The target is a bacterial lipocalin/cytosolic fatty-acid binding domain-containing protein: MKFQLLFIIFFSISIAAQTSPPSTVKSVDLKKYTGLWYEIAKIPNSFQDHCISGTTAEYSIKENGEISVLNSCIDEDGKTDKADGIARIVDKKTNAKLEVSFVSFLGWRPFWGDYWIIGLDENYQWAVIGHPEREYGWILSRVKHPDHETMNKIFEILKEQGYNPDDFEFTLHQD

The starting design is a 76-residue minibinder: MAKIVFAFMDDGEPGAYIFSDDGFYYESLADYVDGDEFDDDEIWEVIDRFLSERGWSYRNPKMKKTPIMTRVELEA

The site includes a hydrophobic patch around target M151, F155 and F170, the target's tail from L172 to D175, and loops carrying target I52 and E76. The effects on binding described here, like the structures, are predicted by computation and have not been measured. Each mutant is made from the baseline, the best design so far, and compared with it.

## Mutant 1: Y26N

What does Y26N do in the binder's third strand?

It is predicted to diminish binding sharply. Binder Y26 rests against target H145 and hydrogen-bonds to target D175, and asparagine is probably too short to do both. The mutant cannot be placed reliably on the target, so its contacts are unknown.

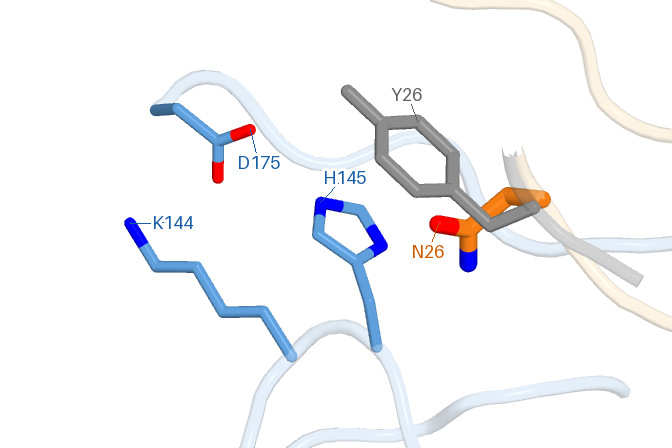
Y26N is shown with target K144, H145 and D175, with the old side chain gray, the new one orange and target residues blue. The close-ups each come from a single predicted structure, whose polar contacts are dashed; the text counts only contacts that most of the models share.

## Mutant 2: I18V and I68M

How does the binder fare with I18V in strand 2 and I68M in a loop?

The predicted effect is strongly negative. Binder I18 only grazes target F170, while binder I68 lies against target I52 and G78. No dependable bound structure emerges, and neither change can be blamed alone.

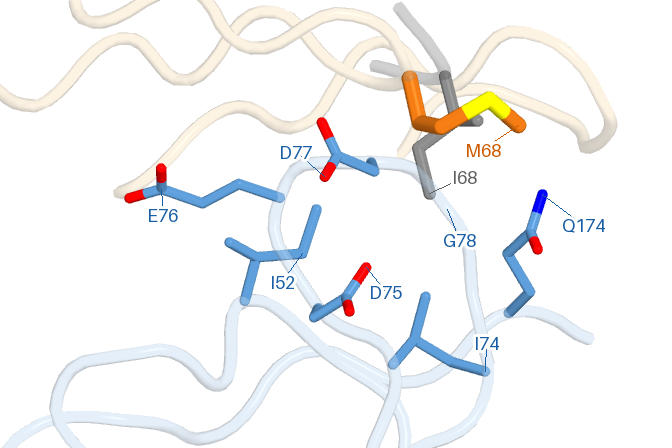
I68M is shown near target I52, E76 and G78.

## Mutant 3: D22E and Y26A

What follows from pairing the loop change D22E with Y26A?

The pair is predicted to destabilize the complex greatly. Binder D22 has only marginal contact with target N152 and F155, whereas alanine at 26 removes both the ring and the hydroxyl that meet the target. The new arrangement is uncertain, but Y26N suggests that losing the tyrosine could be enough.

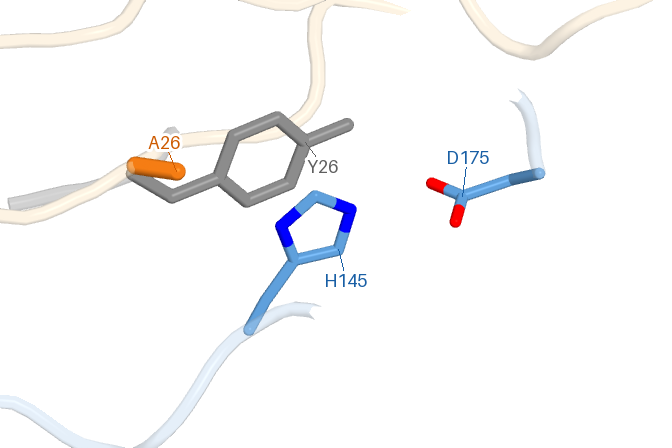
Y26A is shown with target H145 and D175.

## Mutant 4: E27H and I68S

Do E27H in strand 3 and I68S help or hurt?

Together they are expected to hurt. Binder E27 just brushes target H148, and serine at 68 gives up a hydrophobic side chain beside target I52. Without a trustworthy model of this complex, the cause remains open.

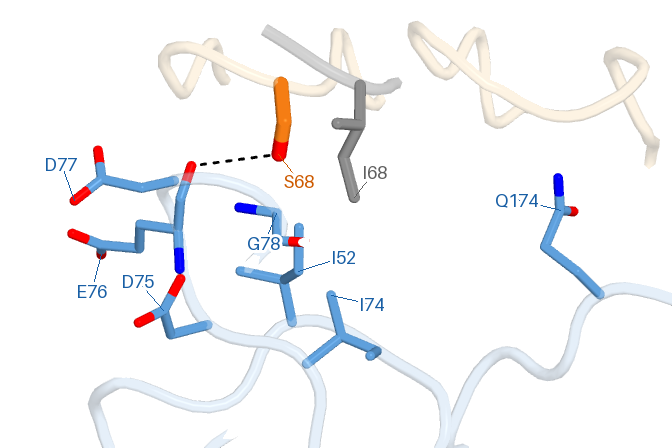
I68S is shown near target I52, E76 and G78.

## Mutant 5: S20V and P67K

What about S20V in strand 2 with P67K in a loop?

This mutant is computed to be highly unfavorable. Binder S20 scarcely reaches target F155, and binder P67 skims target E76 and D77. Such light contacts do not explain the result, and the mutant's placement is unresolved. One possibility is that proline helps hold the loop's shape.

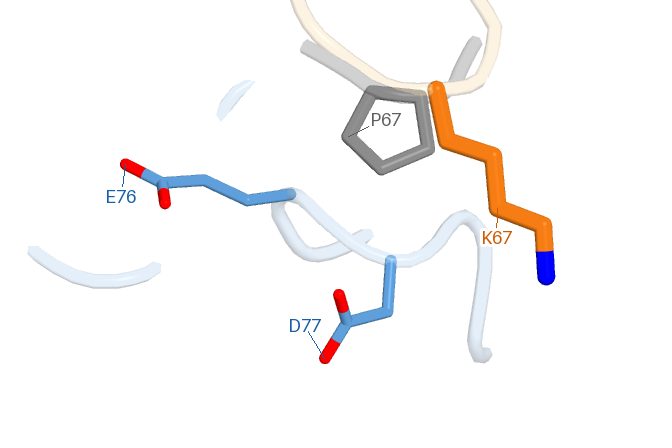
P67K is shown with target E76 and D77.

## Mutant 6: M9Y

What happens when M9Y puts an aromatic ring in strand 1?

The change is predicted to boost binding, and it enters the baseline. Binder M9 lies along target L172, H173 and Q174, while Y9 leans only on Q174. The backbone of binder D11 gains a hydrogen bond to that same glutamine, and binder T66 loses contact with target E76. A better hold on the tail may outweigh the lost packing.

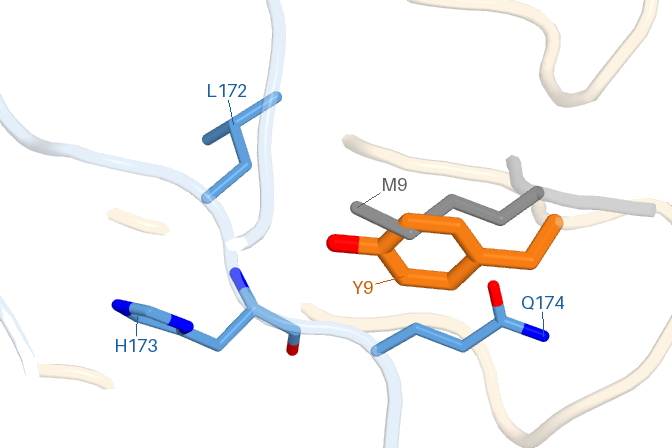
M9Y is shown with target L172, H173 and Q174.

## Mutant 7: F19A

How does trimming a strand 2 side chain with F19A turn out?

The predicted effect is positive, and A19 is carried forward. Binder F19 contacts target F155, P165, D166 and F170, whereas alanine hardly reaches F170. Binder E13 also loses its packing against target D175. These losses do not explain the gain, though the ring may have crowded the patch.

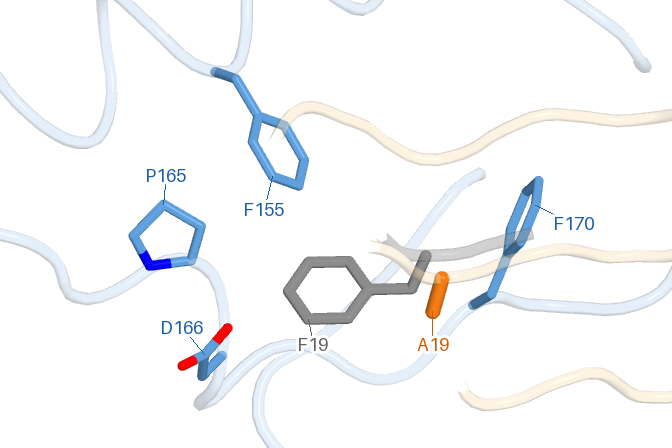
F19A is shown with target F155, P165, D166 and F170.

## Mutant 8: D11Q

Does removing a loop charge with D11Q matter?

The predicted effect is about neutral, so the baseline keeps D11. Either residue hydrogen-bonds to target Q174 through its own backbone, which may be why the swap is tolerated.

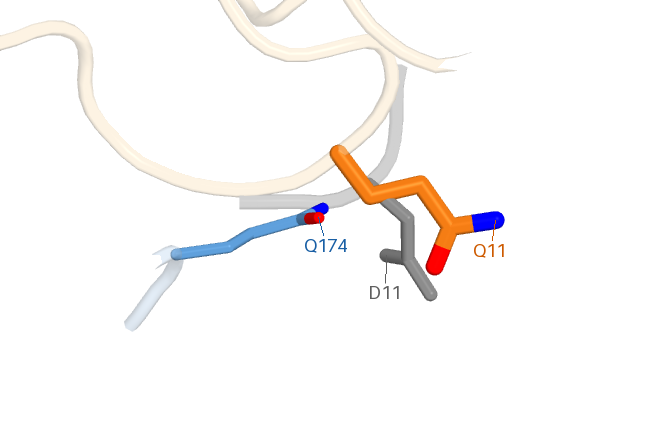
D11Q is shown with target Q174.

## Mutant 9: I68A and A76V

What comes of I68A together with A76V at the binder's C-terminus?

The pair is predicted to stabilize the complex, and both join the baseline. Binder residue 68 trades packing against target I52 for a hydrogen bond between its backbone and that of target E76. Binder residue 76 has no lasting target contact before or after.

Elsewhere, the backbone of binder D22 bonds to target N152, and binder Y25 reaches target M151. Binder T66 shifts from target I52 to E76, and binder Y17 leaves target H145. A small residue at 68 may let the backbones approach, but neither change is tested alone.

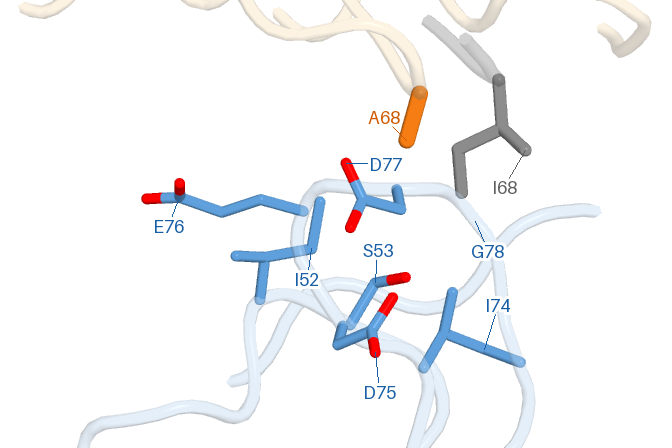
I68A is shown near target I52, E76 and D77.

## Mutant 10: M69W

How does the interface respond to M69W in strand 5?

The change is expected to hurt badly. Like methionine, tryptophan touches target I52 and L172, and it adds a hydrogen bond to the I52 backbone. Some packing appears elsewhere, but binder V5 leaves target L172, binder F24 leaves target A41, and binder D22 loses its bond to target N152. The bulky ring may shift the whole binder.

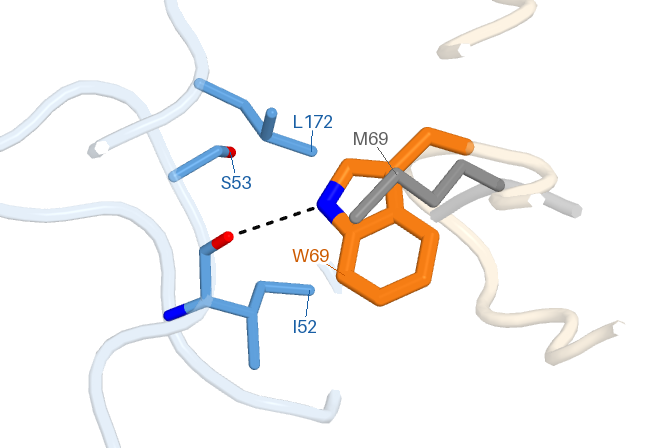
M69W is shown with target I52, S53 and L172.

## Mutant 11: V5N and E13R

What do V5N in strand 1 and the loop charge reversal E13R do?

They are predicted to diminish binding greatly. Binder V5 sits against target L172, and binder E13 lies by the like-charged target D175. Arginine might seem a natural partner for that aspartate, yet neither new residue keeps a steady contact. Binder R71 now meets target L172, but the contacts D22 and Y25 gained in mutant 9 disappear. Either change could be responsible.

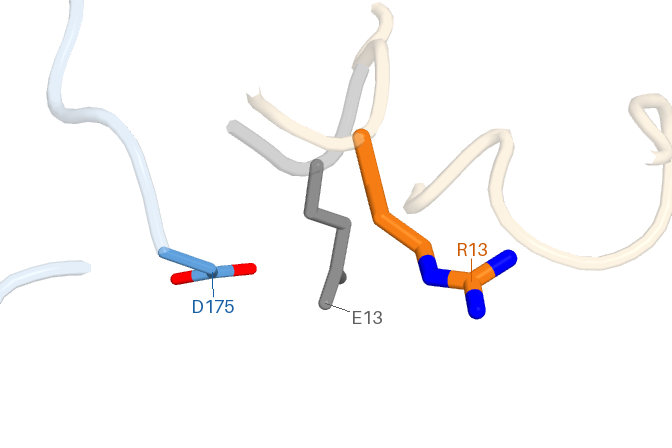
E13R is shown with target D175.

## Mutant 12: M69F

What does M69F do, with a smaller ring than tryptophan's?

It is computed to be very unfavorable. Binder F69 keeps target I52 and L172 and adds S53, but binder D22 and F24 lose the same contacts as with tryptophan. Binder D21 also nears the like-charged target D166. Both results suggest that flexible methionine fits here better than a rigid ring.

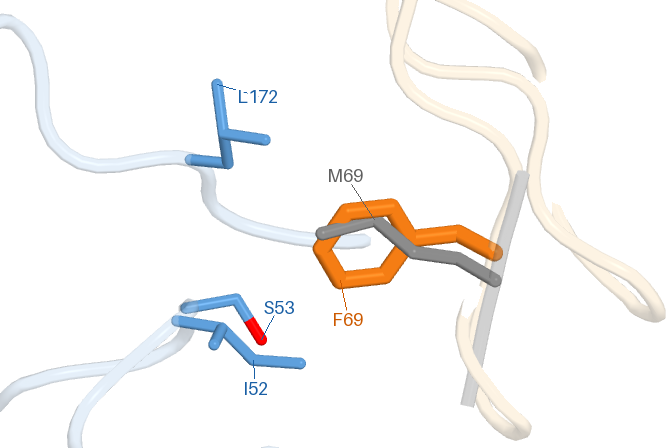
M69F is shown with target I52, S53 and L172.

## Mutant 13: Y9F

What happens when Y9F removes a hydroxyl?

The predicted effect is negative. Binder F9 retains target Q174 and adds H173, but binder D22 loses its bond to target N152 and binder Y25 parts from target M151. Tyrosine's polar tip may suit the polar end of the tail, although no hydrogen bond from it is seen.

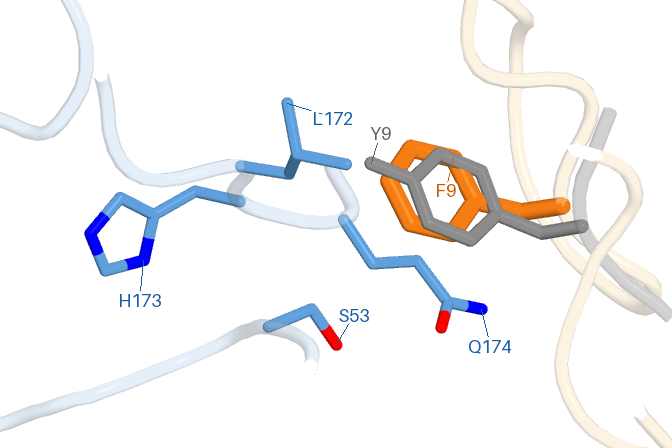
Y9F is shown with target S53, L172, H173 and Q174.

## Mutant 14: Y25Q and Y26N

How does strand 3 fare when Y25Q and Y26N replace rings with amides?

The mutant is predicted to destabilize the complex severely. Binder Y25 nestles against target H148 and M151 and hydrogen-bonds to N152, while Q25 holds none of these. Binder N26 bonds to target H145 but no longer to D175. New contacts elsewhere apparently cannot make up for the tyrosines, though the share due to Y25Q is unknown.

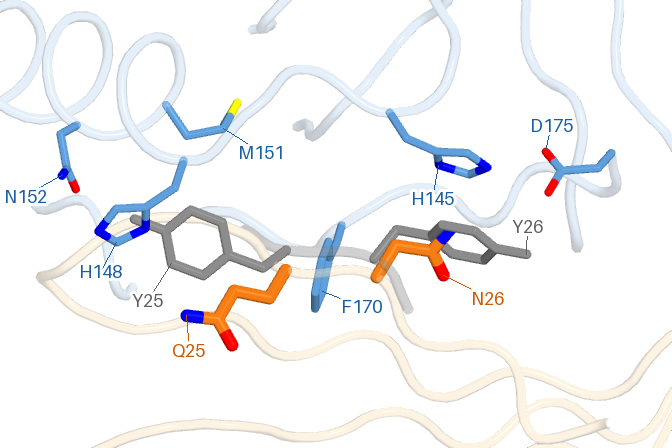
Y25Q and Y26N are shown with target H145, H148, M151, N152 and D175.

## Mutant 15: F24L and Y25W

What results from shrinking one strand 3 residue with F24L and enlarging its neighbor with Y25W?

The combination is computed to be strongly unfavorable. Binder F24 fits among target A41, I139, M151, F155, F168 and F170, of which leucine keeps only M151 and F170. Binder W25 retains just target H148. An underfilled pocket and the lost bond to target N152 are both plausible causes.

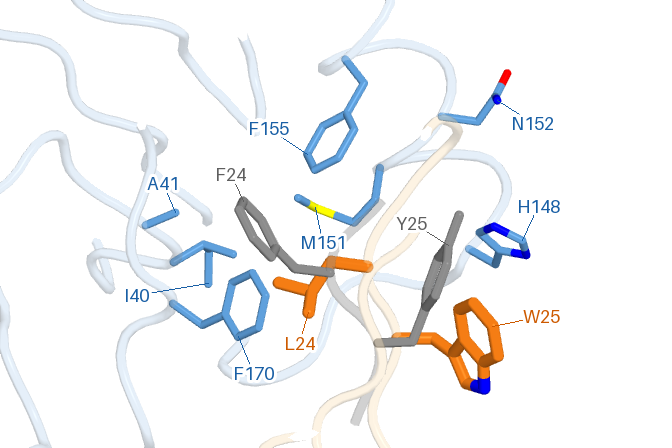
F24L and Y25W are shown with target A41, H148, M151, N152, F155 and F170.

## The resulting design

The best design is mutant 9, which carries M9Y, F19A, I68A and A76V. It has a confidently modelled interface and is predicted to bind far better than the start.

Its sequence is: MAKIVFAFYDDGEPGAYIASDDGFYYESLADYVDGDEFDDDEIWEVIDRFLSERGWSYRNPKMKKTPAMTRVELEV

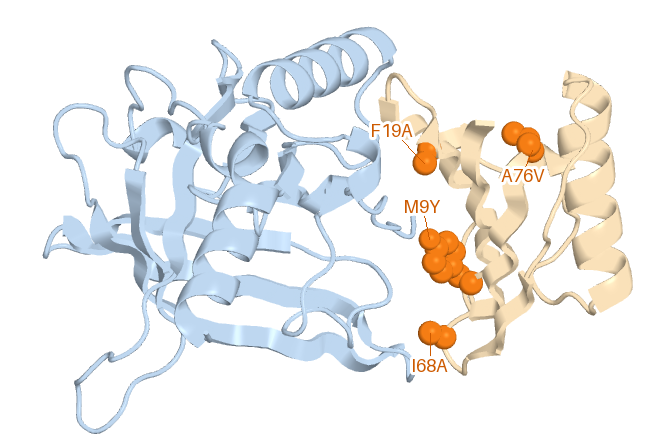
The final complex has the target in pale blue and the binder in pale orange, with side chains that differ from the start as orange spheres.

The predictions favor an aromatic run on binder strand 3: F24 filling the hydrophobic pocket, with Y25 and Y26 each packing on a target histidine and hydrogen-bonding to target N152 and D175, respectively. Along the target's tail, they favor binder Y9 beside target Q174 and a flexible binder M69 between target I52 and L172. Binder V5 and Y17 also cover target L172, though neither is tested alone. Alanine is preferred to phenylalanine at binder position 19, and may also suit position 68, where the contact is between backbones.

The predictions argue against shortening Y26, placing large rings at 69 or removing the Y9 hydroxyl, and, from paired changes only, against replacing V5, F24 or Y25. An added local contact is no guarantee of better predicted binding when contacts elsewhere are lost.